Design review of a minibinder against peptidylprolyl isomerase

The starting design was a 68-residue minibinder made of two helices joined by a short loop. It sat with that loop and the beginning of its second helix against the target, a peptidylprolyl isomerase from Boreoeutheria.

Target sequence, possibly one domain of the protein: MREGGVARPAATRTRLRRGGCTSGVDSGGAARRDMRLSWVLTVLSVCLSALATATGAEGKRKLQIGVKKRVDHCPIKSRKGDVLHMHYTGKLEDGTEFDSSLPQNQPFVFSLGTGQVIKGWDQGLLGMCEGEKRKLVIPSELGYGERGAPPKIPGGATLVFEVELLKIERRSEL

Starting binder sequence: NEDIRLLREQIRELREDIEMWENQRRRAERTGSPLAAYTARMMRRNILEAMAEIREDMIEVIEELLAQ

Predicted structure:
Amino acid sequence: MREGGVARPAATRTRLRRGGCTSGVDSGGAARRDMRLSWVLTVLSVCLSALATATGAEGKRKLQIGVKKRVDHCPIKSRKGDVLHMHYTGKLEDGTEFDSSLPQNQPFVFSLGTGQVIKGWDQGLLGMCEGEKRKLVIPSELGYGERGAPPKIPGGATLVFEVELLKIERRSEL
Amino acid sequence: NEDIRLLREQIRELREDIEMWENQRRRAERTGSPLAAYTARMMRRNILEAMAEIREDMIEVIEELLAQ
């Protein structure tokens, strides 16, 4: 019975720190910003969690790809259209695991670069060798977006995947 | 009539694929796998778009036959 049920989503405030410590910028001779690029980078680094949420600059975040296990003999690297067999573990930035192929020991199988998986996977798994392990840090625009994937993935979430490429299937006759 | 038979068969095959992906989506939602659920939804959407194109092609063929 679903008649009369009204789901009212909670309004998500995007301005958590409105009117905080952001006032007080002086443009005159009080520009004590030494020409220290380090200070600018430090402010960006420290305030990214706050300013990025306040400014909505999350769309400028980049996919980060780290190689956790290299493979020296790699005759074939993954490319668009390949069918990949992957093990993965997905976590939120705080370390909360939301998905993994490992408990069932059943690889996830999909076609790369064809829109079957989130964009961060389609981009981050290109050029991967069999046996390689990668860590992907996927911004929400390349993941589940502002909607997320409730209940496990909130809107705007950055995702951290550890993945292992088990097998590449590449056949022209398919 | 041969063209319409071929297009109808394509629709039937795509309908079977949709049912398979709907079952995959339900399974993913029961097990709480966001990645698998995403994949099933995208595959279903792609198949629905393909079916809509085929149905438009079939209508065009029928209209051409009726205009003769």
């Amino acid at each position: 019975m679903r008649e009369g049920g009204v789901a009212r989503p909670a309004a998500t405030r995007t301005r958590l720190r409105r009117g905080g410590c952001t006032s007080g910028v002086d443009s005159g001779g009080a520009a004590r910003r030494d020409m220290r690029l380090s200070w600018v980078l430090t402010v960006l680094s420290v305030c990214l969690s706050a300013l990025a949420t306040a400014t909505g600059a999350e769309g400028k975040r980049k996919l980060q790809i780290g190689v956790k296990k290299r493979v020296d003999h790699c005759p074939i690297k993954s490319r668009k259209g390949d069918v990949l067999h992957m093990h993965y573990t997905g976590k939120l930035e705080d370390g909360t695991e939301f998905d993994s192929s490992l408990p069932q020991n059943q690889p996830f199988v999909f076609s790369l670069g064809t829109g079957q998986v989130i964009k961060g996977w389609d981009q981050g798994l290109l050029g991967m060798c069999e046996g390689e392990k990668r860590k992907l840090v996927i911004p929400s625009e390349l993941g589940y977006g502002e909607r997320g994937a409730p209940p496990k993935i909130p809107g705007g979430a950055t995702l951290v995947f550890e993945v292992e490429l088990l097998k590449i299937e590449r056949r022209s006759e398919l | 009539n041969e063209d319409i038979r071929l297009l109808r068969e394509q629709i039937r095959e795509l309908r079977e694929d949709i049912e398979m992906w709907e079952n995959q989506r339900r399974r993913a939602e029961r097990t709480g796998s966001p990645l698998a659920a995403y994949t099933a939804r995208m595959m279903r959407r792609n198949i629905l778009e393909a079916m809509a194109e085929i149905r438009e092609d079939m209508i065009e063929v029928i209209e051409e036959l009726l205009a003769q």

The binder's P34 and L35 lay among largely aromatic target residues, including Y88, F98, F108, W121 and Y144. Further along the helix, the binder's Y38, T39 and M43 covered the target loop from Q116 to I118, while its G32 and S33 supplied hydrogen bonds from the connecting loop. All structures and changes in binding described here were computed, and none was measured experimentally. Each mutant was made from the running best, initially the starting design, and mutation positions always refer to the binder.

1. The first mutant changed S to Y at position 33 and P to F at position 34. The serine had hydrogen-bonded to target D99, and the proline had rested against target F98, D99, K152 and I153. Predicted binding was far weaker than for the starting design, and the mutant could not be placed reliably. Two aromatic rings may have crowded a turn suited to compact residues, though their effects could not be separated.

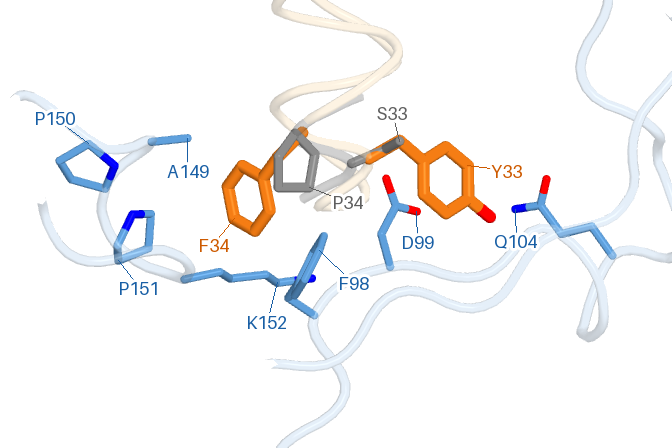
S to Y at position 33 and P to F at position 34, overlaid on the earlier pose near target F98, D99 and K152, with old side chains gray, new ones orange and target residues blue. Dashes in these pictures mark polar contacts in a single prediction; the description keeps to bonds found in a majority of the models.

2. A to K at position 36 was paired with M to D at position 43. The alanine had only grazed target D99 and F108, while the methionine lay against target Q116. The pair ranked worse than the running best. Its position on the target was uncertain, but a plausible cost was putting charges where nonpolar side chains had faced the interface.

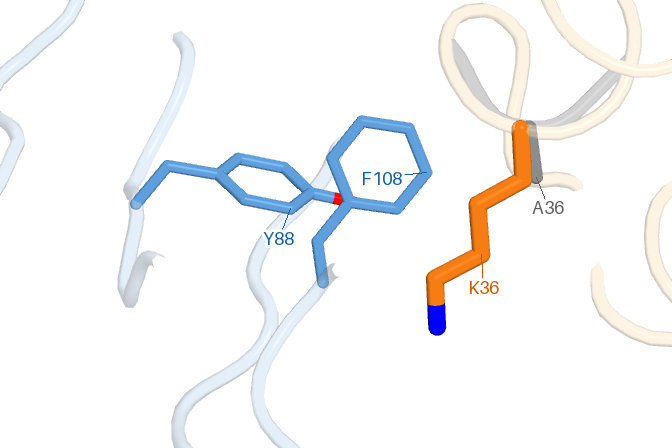
A to K at position 36, with target Y88 and F108.

3. This mutant carried L to F at position 35 and M to H at position 42. The leucine had nestled among target Y88, F108 and W121, and the methionine had brushed target G115. It ranked far worse, with no dependable pose. A rigid ring may fit that aromatic pocket less well than a branched leucine, although the histidine could also have contributed.

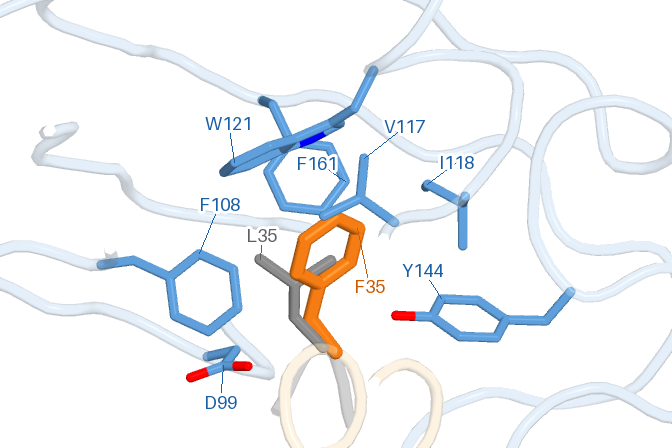
L to F at position 35, overlaid on the earlier pose among target F108, W121, Y144 and F161.

4. P to W at position 34 came with T to S at position 39. The proline had contacted the target patch around F98 and I153; the threonine had touched target F108 and Q116 and hydrogen-bonded to the latter's backbone. Predicted binding weakened, and the new contacts could not be established. Serine keeps a hydroxyl but lacks threonine's methyl, so lost packing may have added to the cost of replacing proline.

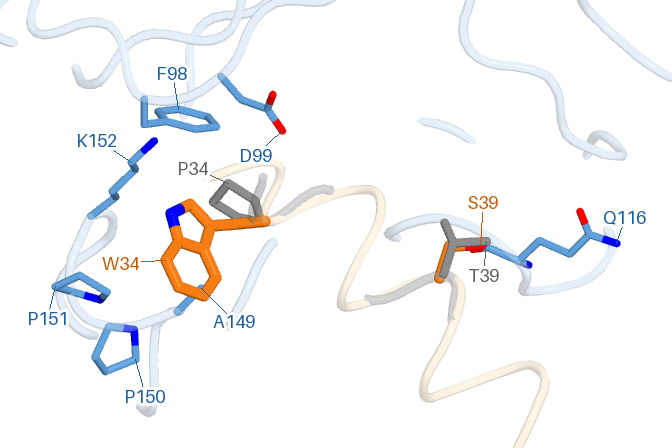
P to W at position 34 and T to S at position 39, overlaid on the earlier pose near target F98, D99, Q116 and K152.

5. The mutations were P to K at position 34 and M to S at position 42, replacing the proline beside target K152 and I153 and the methionine that skimmed target G115. The result ranked far worse than the running best and had no reliable placement. Proline fixes the backbone and suits the start of a helix, so a flexible lysine may have loosened this end of the binder.

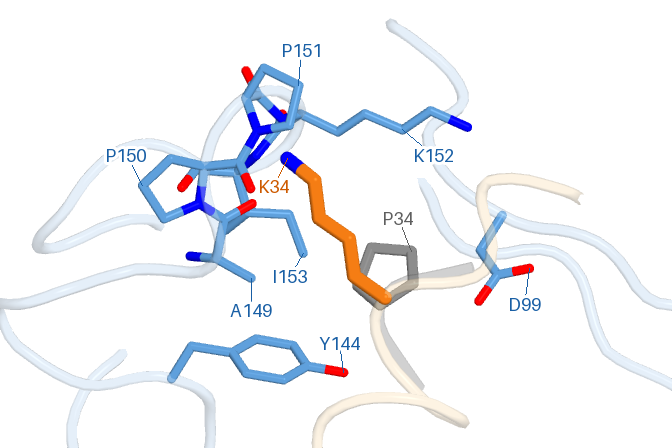
P to K at position 34, overlaid on the earlier pose beside target D99, Y144, K152 and I153.

6. L to F at position 35 was combined with Y to D at position 38. The leucine had occupied the target's aromatic pocket, and the tyrosine had covered target V117, I118 and Y144. Binding was predicted to be much weaker. No trustworthy pose emerged, but a short, charged aspartate would be a poor cover for that nonpolar surface, on top of any misfit from phenylalanine.

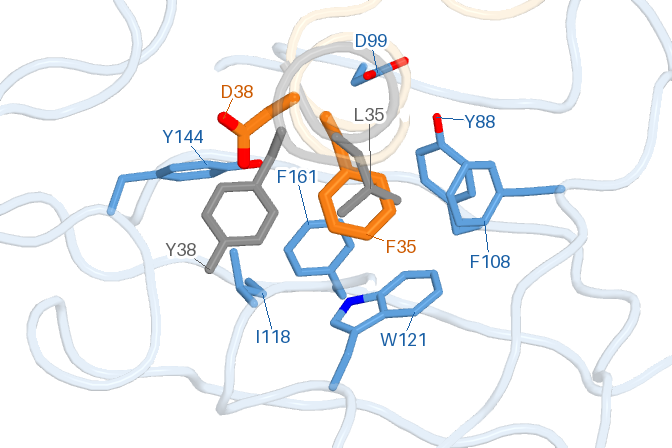
L to F at position 35 and Y to D at position 38, with target Y88, F108, I118, W121 and Y144.

7. This mutant changed S to N at position 33 and M to H at position 42. The serine had bonded to target D99, whereas the methionine had only just reached target G115. It ranked far worse, and its contacts were unresolved. Asparagine can also form hydrogen bonds, but its longer reach may not match the geometry of serine's hydroxyl.

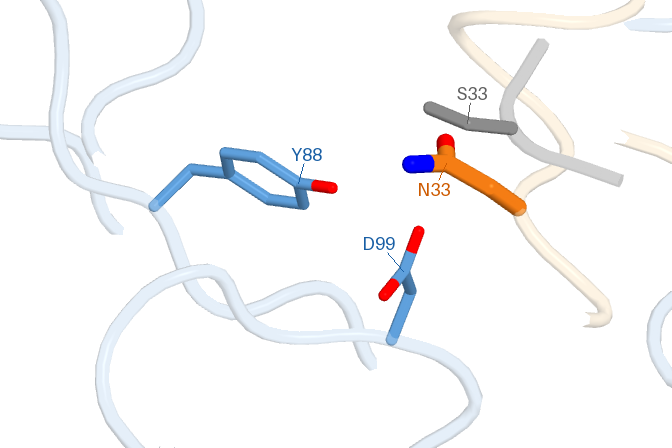
S to N at position 33, with target Y88 and D99.

8. G to W at position 32 accompanied S to N at position 33. The glycine's backbone had hydrogen-bonded to target K152, next to the serine's bond with target D99. Predicted binding was weaker, with no clear placement. Glycine permits backbone angles that other residues resist, so the loop may have been strained, although the asparagine alone could account for the loss.

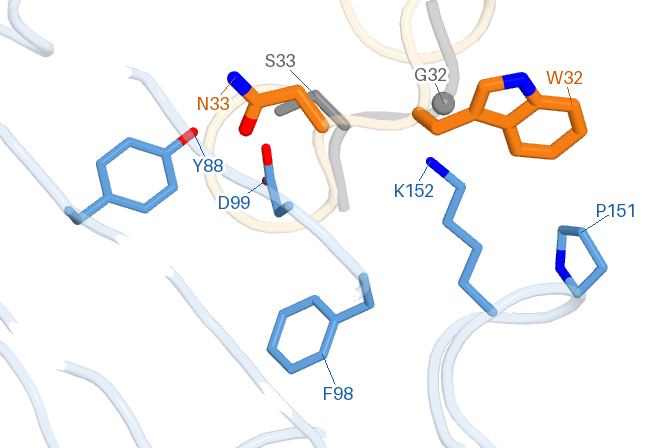
G to W at position 32 and S to N at position 33, overlaid on the earlier pose near target Y88, D99 and K152.

9. P to R at position 34 and M to Q at position 43 replaced side chains that had rested on the target's F98 patch and on target Q116, respectively. The mutant ranked far worse than the running best and could not be positioned with confidence. As with lysine, a long positive side chain may have sacrificed proline's close fit while being repelled by target K152. The glutamine's share was unknown.

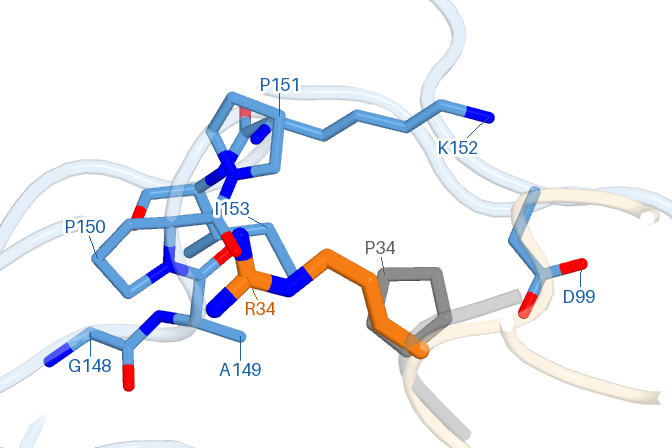
P to R at position 34, overlaid on the earlier pose near target D99, K152 and I153.

10. S to N at position 33 was joined by M to L at position 42, altering the residues beside target D99 and G115. This combination ranked worse and gave no reliable contacts. The drop was smaller than in mutant 7, which differed only in having histidine at position 42. At least alongside this asparagine, that position seemed to tolerate an aliphatic side chain better than a polar ring.

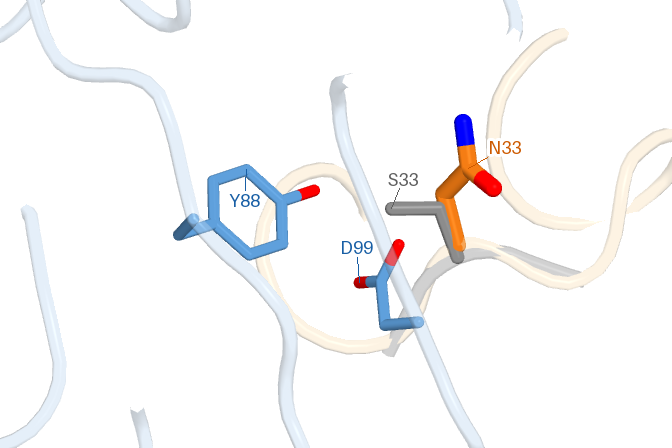
S to N at position 33, overlaid on the earlier pose beside target Y88 and D99.

11. The mutations here were L to K at position 35 and Y to F at position 38. The leucine had met target Y88, F108 and W121, and the tyrosine target V117, I118 and Y144. Predicted binding became far weaker, and the pose was uncertain. Burying a lysine charge seemed a likelier cause than removing a hydroxyl, but neither mutation was tested alone.

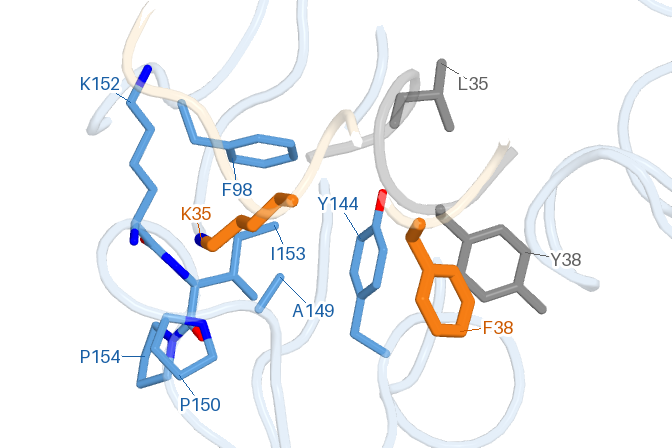
L to K at position 35 and Y to F at position 38, overlaid on the earlier pose with target F98, Y144 and I153.

12. P to F at position 34 was paired with M to H at position 42. The proline had lain against target F98, D99, K152 and I153, with the methionine at the edge of target G115. The mutant ranked far worse and lacked a dependable placement. Aromatic and positive replacements for this proline had all fared badly, suggesting that its compact ring mattered, though each came with a second mutation.

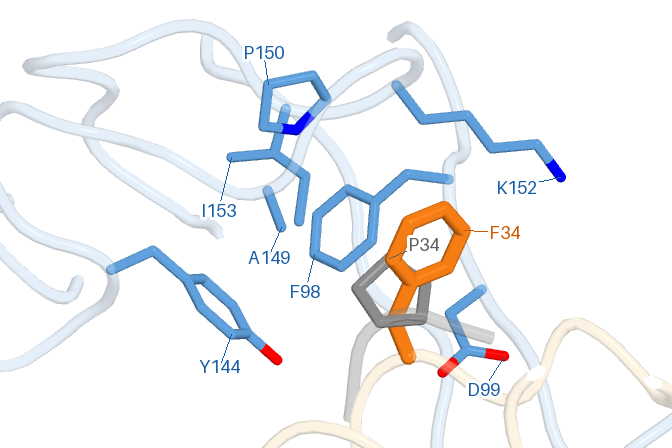
P to F at position 34, with target F98, D99, Y144 and K152.

13. This mutant changed D to E at position 3, in the first helix, and N to Q at position 46, in the second. Neither original residue had kept a consistent contact with the target. It ranked better and became the running best, so both mutations were carried forward. The pose shifted, and the binder's Q46 hydrogen-bonded to the backbone of target T114, while its E3 found no regular partner. Glutamine's extra methylene probably let the amide reach the target loop, although a contribution from position 3 could not be excluded.

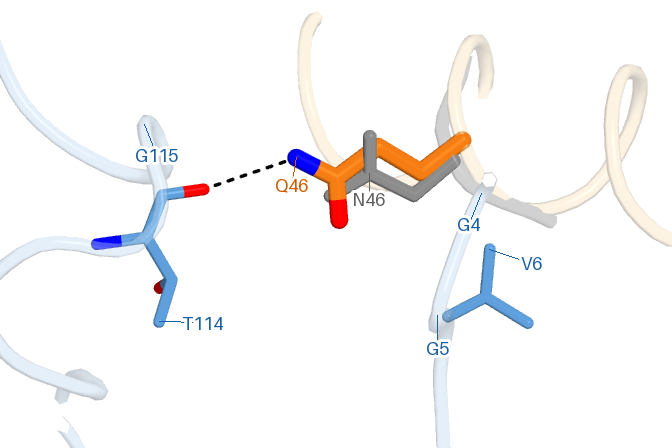
N to Q at position 46, with target T114, G115 and V6.

14. A to D at position 50 and V to I at position 61 both lay further along the second helix. The alanine had lightly touched target V6, and the valine had no lasting contact. Predicted binding was essentially unchanged, and neither mutation was kept. The pose moved, but neither new side chain engaged the target consistently, suggesting that both lay outside the main interface.

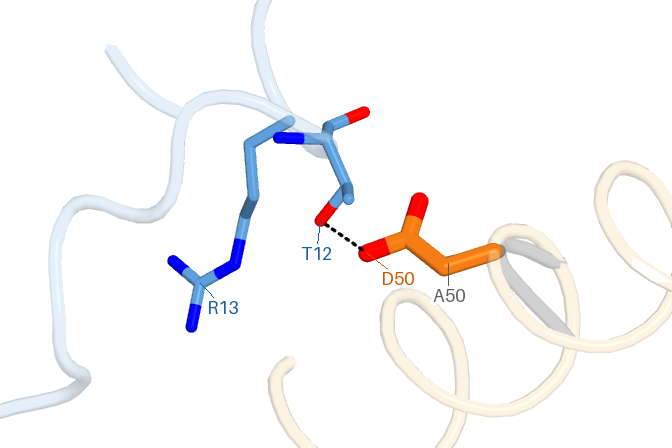
A to D at position 50, with target T12 and R13.

15. Y to A at position 38 came with T to G at position 39. In the running best, the tyrosine lay across target Q116, V117, I118 and Y144, and the threonine met target F108 and Q116, bonding to the Q116 backbone. This mutant ranked far worse, with no credible pose. Removing both side chains presumably stripped away central packing and a hydrogen bond, and glycine may also have destabilized the helix.

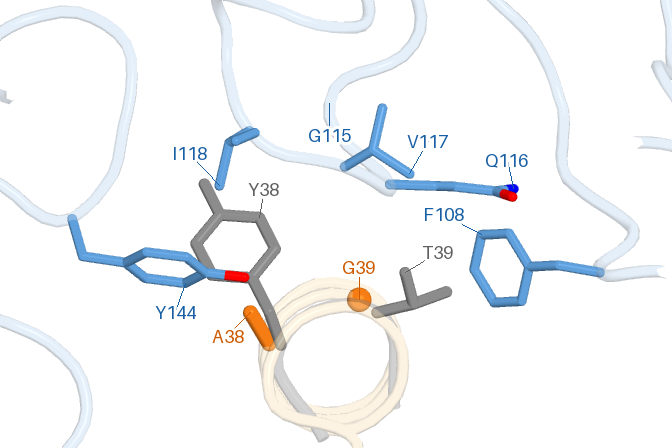
Y to A at position 38 and T to G at position 39, with target F108, Q116, V117, I118 and Y144.

16. The mutations were A to S at position 50, where alanine had grazed target V6, and E to D at position 53, where glutamate had no stable target partner. The ranking stayed about the same, and the running best was retained. Despite a shift in pose, neither replacement held a contact, again suggesting that this stretch of helix contributed little to the interface.

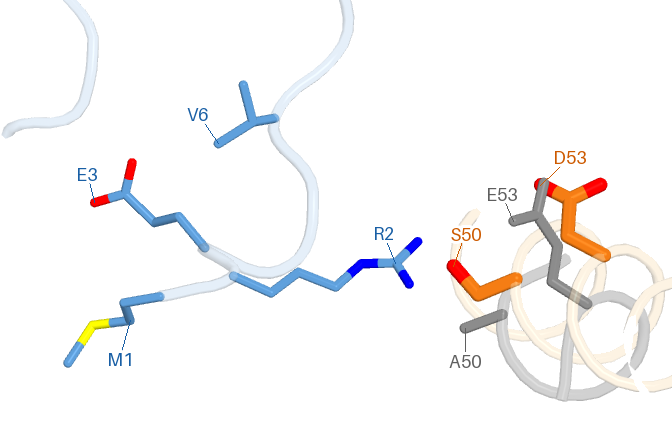
A to S at position 50 and E to D at position 53, with target M1, R2, E3 and V6.

17. E to R at position 22, in the first helix, was combined with A to Q at position 37, in the second. Neither original residue had made a persistent target contact. Predicted binding was far stronger, and this mutant became the running best with both mutations retained. The new side chains also lacked persistent contacts, but the pose shifted. The binder's E16 and D17 gained salt bridges to target R171 and its E13 settled against the same arginine, while its G32 lost the backbone hydrogen bond to target K152. Contacts at the mutated positions did not explain the gain. One or both mutations may have acted indirectly, by changing how the helices sat together or faced the target.

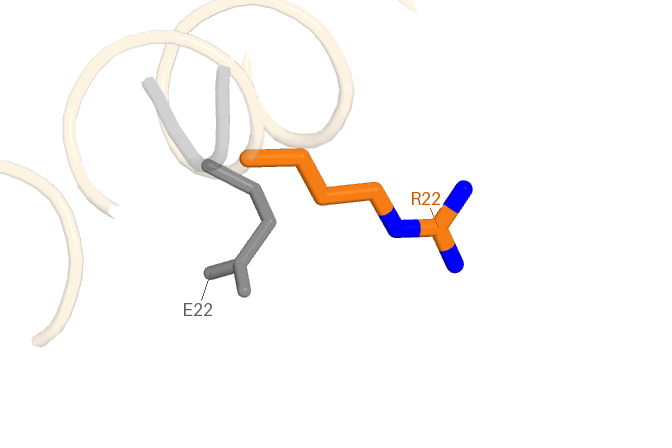
E to R at position 22, with no target residue near enough to be drawn.

18. This mutant carried E to S at position 2 and E to Q at position 49, replacing two glutamates without regular target contacts. It ranked about level with the running best and was not carried forward. Neither new residue gained a steady partner, so these two negative charges appeared to matter little.

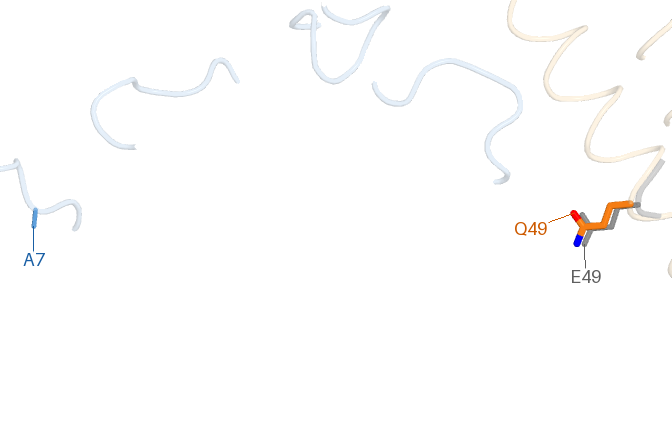
E to Q at position 49, with target A7.

The best design overall was mutant 17, which ranked far better than the start and had a confidently predicted interface. It carried D to E at position 3, E to R at position 22, A to Q at position 37 and N to Q at position 46.

Final binder sequence: NEEIRLLREQIRELREDIEMWRNQRRRAERTGSPLAQYTARMMRRQILEAMAEIREDMIEVIEELLAQ

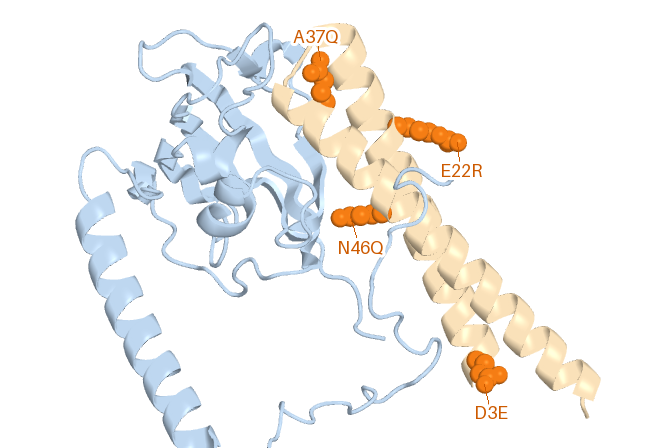
The whole final complex, with the target pale blue, the binder pale orange and the side chains that differ from the start as orange spheres.

Against this target, the predictions favored keeping the binder's original core. That meant a small hydroxyl at position 33, bonded in the final model to target Y88 and D99, a proline at 34 against target F98 and I153, and a leucine at 35 among target Y88, F108 and W121. The backbone at both 34 and 35 hydrogen-bonded to target Y144. A tyrosine at 38 covered target V117 and I118, and a threonine at 39 combined packing with a bond to the backbone of target Q116. Because mutations came in pairs, these individual preferences remained inferences.

Around that core, the favored design had methionines at 42 and 43 against target Q116, the latter also meeting target F110, and a glutamine at 46 long enough to bond with target T114 and Q116. Its first helix supplied another contact surface, with acidic residues at 16 and 17 paired with target R171, methionine at 20 on target V83 and V109, and glutamine at 24 and arginine at 27 bonding to the target backbone around F108.

The predictions disfavored mutants that enlarged position 33, replaced the proline at 34, put a ring or a positive charge at 35, truncated 38 and 39, or introduced charges at 36 and 43. The mutations tried from position 49 onward made little difference. Gains in predicted binding came from leaving the core intact and changing positions with no prior steady contact, accompanied by new polar contacts at the rim of the site.